The target is the liver-like fatty acid-binding protein of the small hive beetle, Aethina tumida.

Target sequence: MVTIAGKYVHEKHTNLVEYLVATGIPEELAKKADASKPEVVIDVDGKKIQLVTTFTPEHVFTSNYVDGEEVDELSGTVKDAKSTAVIKGDVLEVSSKYNDGKVGSKVYKFTDEGFTVTLTKTGAPEATLTFKRS

The starting design, a 93-residue minibinder: NKYREAFKELVKVLKKRAKKSKLSAEQQMIFWLAEEVAKDDKVSMKEIKEVVKWLLNQFDEKLAKEFDEKTEDEGLSDDEFEEILEEIIEELQ

In silico complex, binder last:
């Protein structure tokens, strides 16, 4: 049994460029993502789950979920997703449905050392990222 | 060269417009990555065109189509590309 809440720093990843390009992201953007080393802070307060991803002090992005409930990940003019996050023991699973009919998931598996997250989306090869507990 | 400054400005305008709305972490990351592309002098005009087209399509499909049509000429000069980007920036504001 491990605590999901915590601060995590990027260690390594595989297939990130291939995943991003297959999901439709231009290769030059995918290359910049491949070179990044973000930090993730996870907070769990009852059913509320928050992930805060920091790329730089100026680029800090937040995801908010309610365990077991579907939420809208909305933008004004950008394509929306409907996502459900569920905590099952040492696993956080985020499932997403996109407006174009594609589906995706982010499966975080936690240990004492950190987490590995597996990314999937319709039509894309699977990618993995590993973060160390800080 | 001058179109790279216009590209930097376009990314800034799109990011500012996006911050007025609620975005997923993935969508917010996209604008950070676009800023990183804008800083890289080794990224070609062709590659910048593909990034701009994709970014605009996330906001306004009609504007993305307009941009695509205006930039379809493979012989586009640096100055012509800059002017097109400046026109798009004006339309966003």
């Amino acid at each position: 049994m491990v605590t999901i809440a915590g601060k995590y720093v990027h260690e390594k990843h595989t297939n990130l460029v291939e995943y991003l390009v297959a999901t439709g992201i231009p290769e030059e953007l995918a290359k910049k993502a491949d070179a990044s080393k973000p930090e993730v802070v996870i907070d769990v307060d009852g059913k509320k789950i928050q992930l805060v991803t920091t790329f730089t002090p100026e680029h800090v992005f937040t995801s908010n979920y309610v365990d077991g409930e579907e939420v809208d990940e909305l933008s004004g003019t950008v394509k929306d997703a409907k996502s459900t996050a569920v905590i099952k023991g040492d696993v956080l699973e985020v499932s997403s449905k996109y407006n174009d009919g594609k589906v995706g998931s982010k499966v975080y598996k936690f240990t004492d050392e950190g987490f590995t997250v597996t990314l999937t989306k319709t039509g894309a090869p699977e990618a993995t990222l590993t973060f160390k507990r800080s | 060269n001058k179109y790279r400054e216009a590209f930097k400005e376009l990314v800034k305008v799109l990011k500012k417009r996006a911050k007025k709305s609620k975005l997923s972490a993935e969508q917010q990351m996209i604008f950070w990555l676009a800023e990183e592309v804008a800083k890289d002098d080794k990224v070609s005009m062709k590659e910048i065109k593909e990034v701009v087209k994709w970014l605009l399509n996330q906001f306004d499909e009609k504007l993305a189509k307009e941009f695509d049509e205006k930039t379809e000429d493979e012989g586009l000069s640096d100055d012509e590309f800059e002017e097109i980007l400046e026109e798009i920036i004006e339309e966003l504001q």

The site combines a helical patch of the target (Glu28, Leu29, Lys32, Ala33), aromatic residues on its strands (Phe55, His59, Phe61), and loops around Ile25 and Gly76. The binder meets it mainly through helices 2 and 3. All structures, and all gains, losses and neutral effects, are computed estimates rather than measurements. Each variant is compared with the parent, the best design up to that point.

## Variant 1: E26N

Glu26, in binder helix 2, only grazes the target's Tyr98. The predicted effect of E26N is neutral, so the parent stays. Asn26 brushes target Leu74 instead, apparently trading one marginal contact for another.

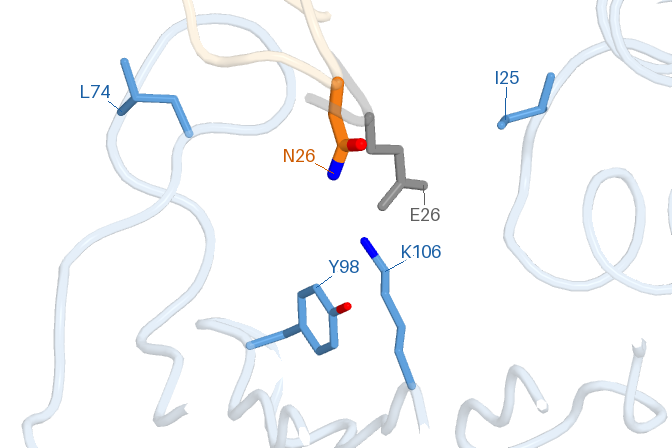
E26N near target Ile25, Leu74, Tyr98 and Lys106, with the old side chain gray, the new one orange and target residues blue. Each close-up shows one of several predicted models, with close polar atoms joined by dashes; the text follows the consensus of the predictions, so the two can differ.

## Variant 2: D40S

The binder's loop residue Asp40 lies against target Lys32 and forms a salt bridge with it. D40S is predicted to weaken binding and is dropped. Ser40 makes no lasting contact, and binder Val43 loses target Glu28. The missing charge pair is the likely cause.

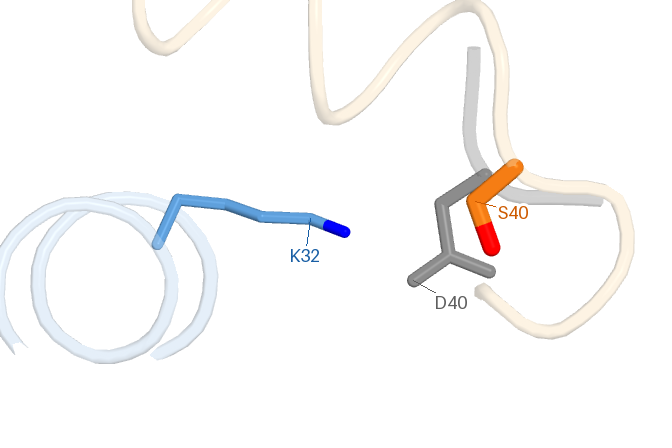
D40S beside target Lys32.

## Variant 3: F59L

Phe59, in binder helix 3, rests on target Thr77 and Val78, with a backbone hydrogen bond to Thr77. F59L ranks level with the parent and is not kept. Leu59 no longer holds these contacts, which suggests they contribute little.

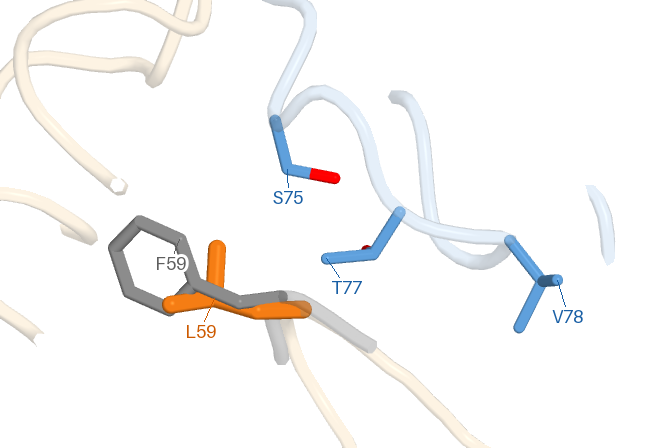
F59L near target Ser75, Thr77 and Val78.

## Variant 4: Q28M and D60S

Gln28 in binder helix 2 leans on target Phe61, while binder Asp60 skims target Thr77. Together the substitutions leave the prediction essentially unchanged, and the parent stands. Neither new residue consistently reaches the target, so the old contacts seem dispensable.

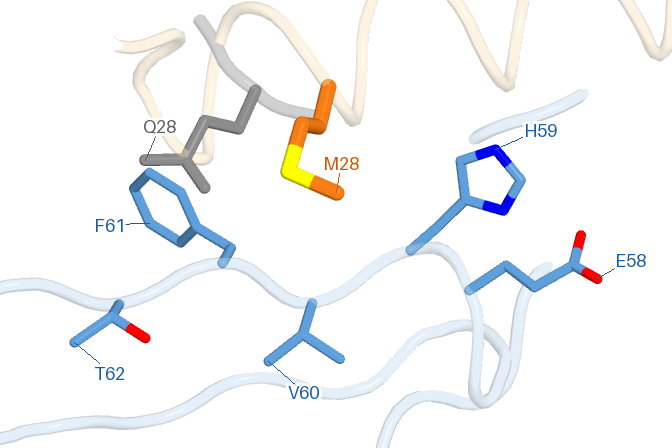
Q28M beside the target stretch from Glu58 to Thr62.

## Variant 5: E47D

Glu47, in binder helix 3, presses against target Glu28, putting two negative charges together. E47D makes no appreciable predicted difference and is set aside. The shorter Asp47 keeps both the contact and, presumably, the repulsion.

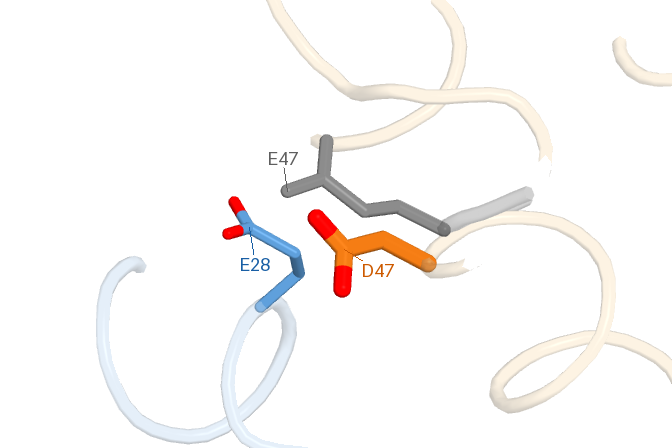
E47D beside target Glu28.

## Variant 6: E36L and E47P

Glu36 in binder helix 2 lies along target Lys32, and binder Glu47 still faces target Glu28. The pair of substitutions is predicted to stabilize the complex, giving a new parent. Leu36 keeps the Lys32 contact and may suit the lysine's nonpolar stem. Pro47 only brushes Glu28 and removes the charge conflict. Either substitution, or both, could be responsible.

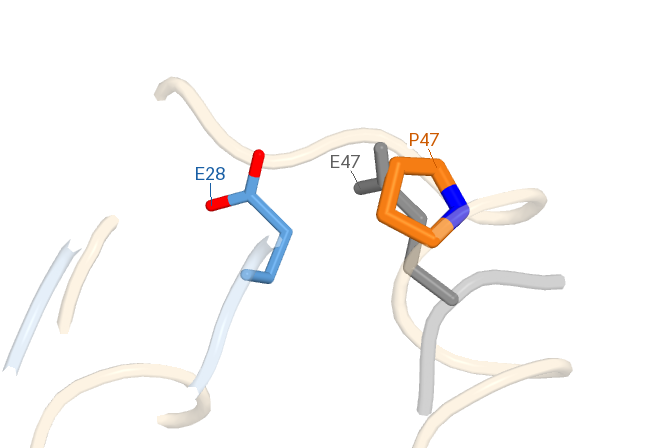
E47P beside target Glu28.

## Variant 7: W32F

Trp32, in binder helix 2, sits against target Phe55, Thr56 and His59. W32F comes out ahead in the prediction and is carried forward. Phe32 touches the same residues, so the contacts do not explain the gain, though a smaller ring may fit more comfortably.

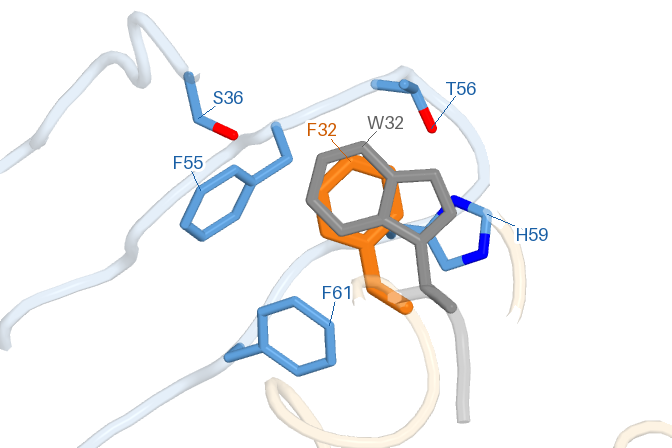
W32F among target Ser36, Phe55, Thr56, His59 and Phe61.

## Variant 8: S24R and Q27E

The binder's loop residue Ser24 hydrogen-bonds to the backbone of target Leu74, and Gln27 in helix 2 grazes target Ser75. This variant ranks about the same as the parent, which is retained. Arg24 forms a salt bridge with target Glu73, and Glu27 hydrogen-bonds to Ser75. These gains may merely offset the lost bonding to Leu74.

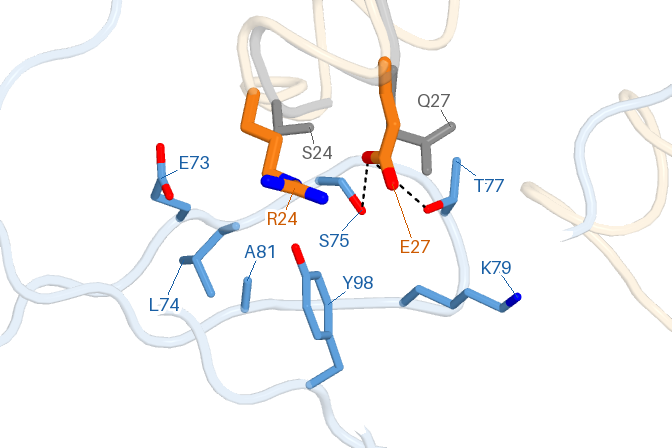
S24R and Q27E near target Glu73, Leu74, Ser75 and Thr77.

## Variant 9: V51A

Val51, in binder helix 3, nestles against target Leu29. The predicted effect of V51A is negative, and valine stays. Ala51 scarcely reaches target Pro26 and Leu29, probably leaving this hydrophobic patch underfilled.

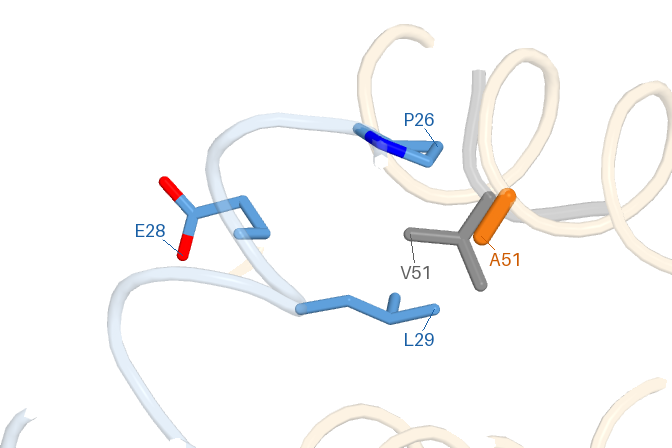
V51A near target Pro26, Glu28 and Leu29.

## Variant 10: M29Y and L33A

In binder helix 2, Met29 contacts target Phe55 and Phe61, while Leu33 meets target Leu29, Lys32 and Ala33. The combination is predicted to destabilize the complex and is discarded. Tyr29 keeps Phe55 but leaves Phe61 for target Ala33, Ser36 and Pro38. Binder Ala33 retains its neighbors with less nonpolar surface. The bulkier tyrosine, the smaller alanine or both may fit poorly.

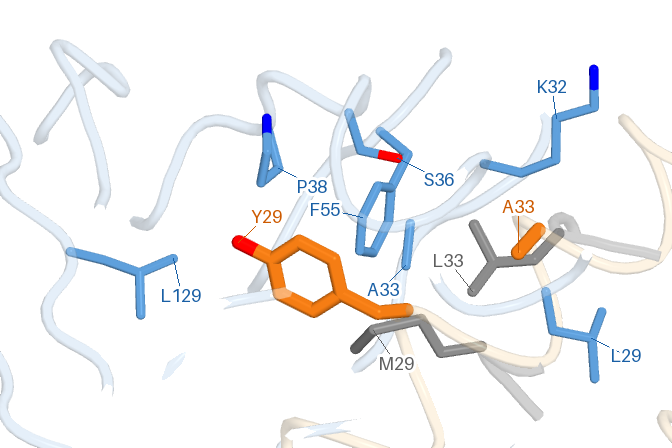
M29Y and L33A among target Leu29, Lys32, Ala33, Ser36, Pro38 and Phe55.

## Variant 11: W54Y

Trp54, in binder helix 3, covers target Ile25, Pro26 and Leu29 and hydrogen-bonds to the backbone of Gly24. W54Y is predicted to strengthen binding and joins the parent. Tyr54 keeps the nonpolar contacts without that hydrogen bond. The contacts alone do not account for the improvement, but ring shape may matter.

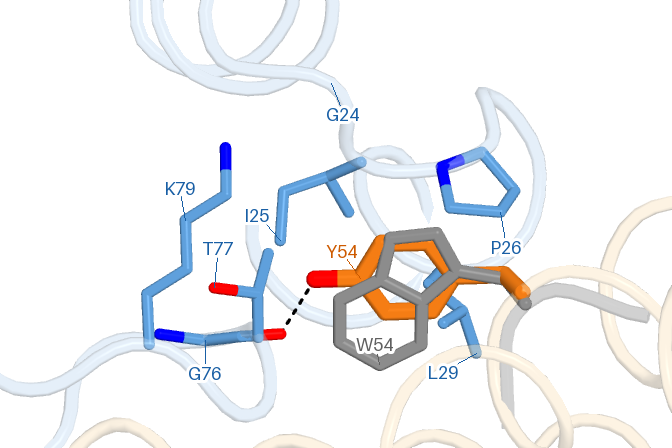
W54Y near target Gly24, Ile25, Pro26 and Leu29.

## Variant 12: L36E

Binder Leu36 rests against target Lys32, and L36E restores the starting residue. It ranks worse, so leucine remains. Glu36 touches Lys32 but forms no salt bridge, suggesting that nonpolar contact serves better here. Leucine therefore probably contributed to the gain in variant 6.

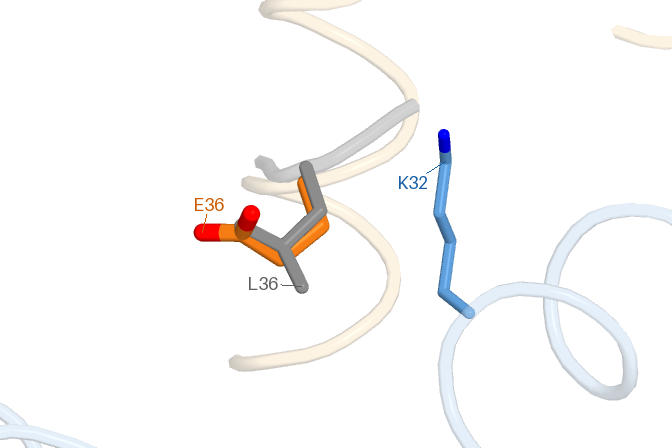
L36E beside target Lys32.

## Variant 13: L23V

Leu23, in the binder loop before helix 2, touches target Leu74. The predicted effect of L23V is positive, and it is adopted. Val23 contacts both Leu74 and Ser75, while binder Phe59 gains target Gly76. The shorter side chain may let the two loops settle closer.

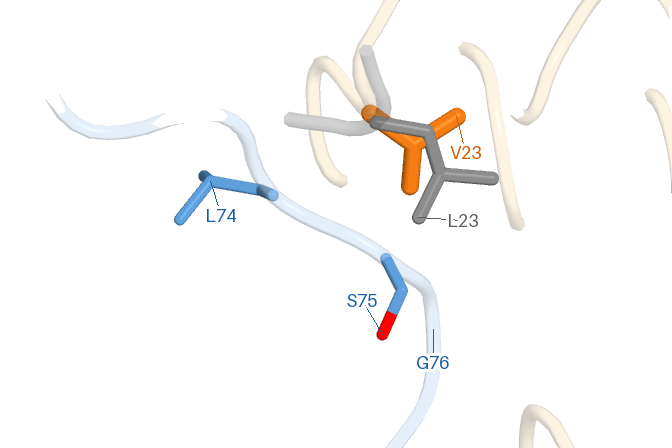
L23V near target Leu74, Ser75 and Gly76.

## Variant 14: Y54W

Binder Tyr54 now spans target Gly24, Ile25, Pro26 and Leu29. Restoring tryptophan comes out far behind in the prediction and is rejected. Trp54 regains the Gly24 hydrogen bond, but binder Met29 loses target Thr53, and binder Gln58 loses its backbone hydrogen bond to target Thr77. The larger ring may shift the binder away from those partners.

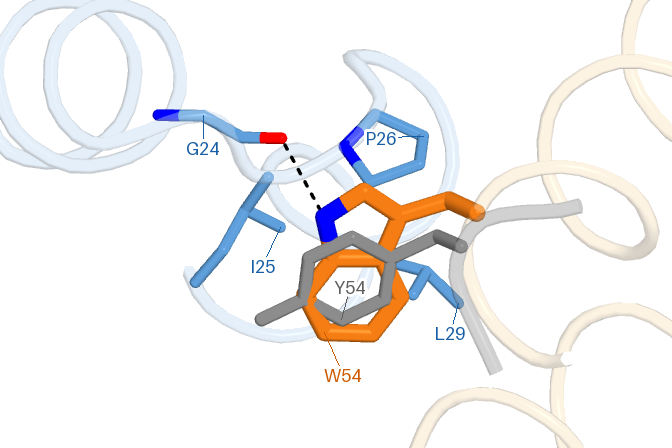
Y54W against target Gly24, Ile25, Pro26 and Leu29.

## Variant 15: K15R and F59E

Lys15 in binder helix 1 lightly touches target His59, and binder Phe59 lies on target Gly76. The predicted effect of the two substitutions is negligible, leaving the parent in place. Arg15 grazes target Glu58, and Glu59 grazes target Thr77. Both positions appear peripheral, consistent with the neutral F59L.

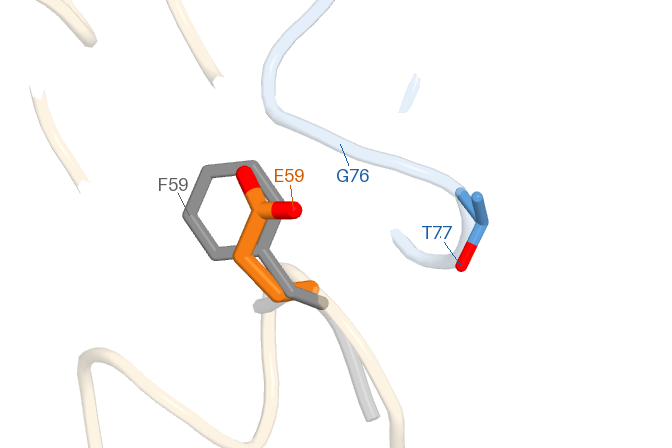
F59E near target Gly76 and Thr77.

## Variant 16: V23L and F32W

Binder Val23 contacts target Leu74 and Ser75, while binder Phe32 meets target Phe55, His59 and Phe61. Reverting both is predicted to weaken binding greatly, so neither substitution is kept. Leu23 loses steady contact, and Trp32 exchanges Phe61 for Thr56. Binder Ser24 also loses its backbone-to-backbone hydrogen bond with Leu74, and binder Glu26 its salt bridge with target Lys106. The bulkier residues may displace this region, though their separate shares are unknown.

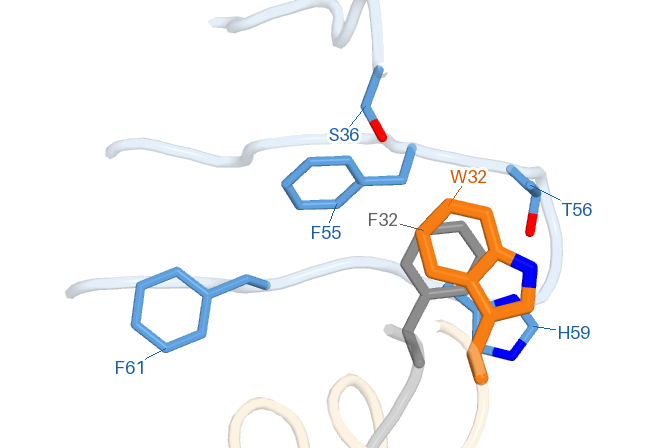
F32W among target Ser36, Phe55, Thr56, His59 and Phe61.

## The resulting design

The best design is variant 13, carrying L23V, W32F, E36L, E47P and W54Y. It ranks far better than the start, and its interface is predicted with confidence.

Final sequence: NKYREAFKELVKVLKKRAKKSKVSAEQQMIFFLAELVAKDDKVSMKPIKEVVKYLLNQFDEKLAKEFDEKTEDEGLSDDEFEEILEEIIEELQ

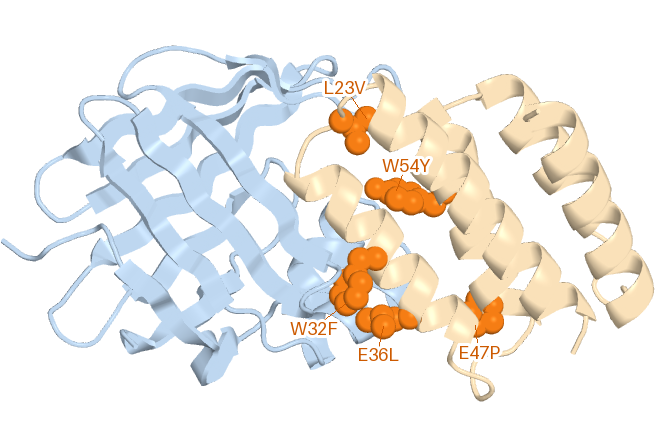
The final complex, with the target pale blue, the binder pale orange and side chains that differ from the start as orange spheres.

## What this target wants

The predictions favor a hydrophobic interface built from side chains of moderate size. On the binder, that means Phe32 against the target's Phe55, His59 and Phe61, Tyr54 over its Gly24 to Pro26 loop and Leu29, and Val51 on Leu29. Binder Met29 and Leu33 complete this core, although they were tested only together. At the edge, compact Val23 suits the target's Leu74 and Ser75.

Target Lys32 is best met in the models by a nonpolar binder Leu36 and an acidic Asp40. Uncharged Pro47 opposite target Glu28 is plausible, but its benefit was never isolated. Binder position 59 appears tolerant.

The predictions argue against tryptophan at binder positions 32 and 54, leucine at 23, alanine at 51, glutamate at 36 and serine at 40. They also give no reason to trade a good fit for an extra hydrogen bond.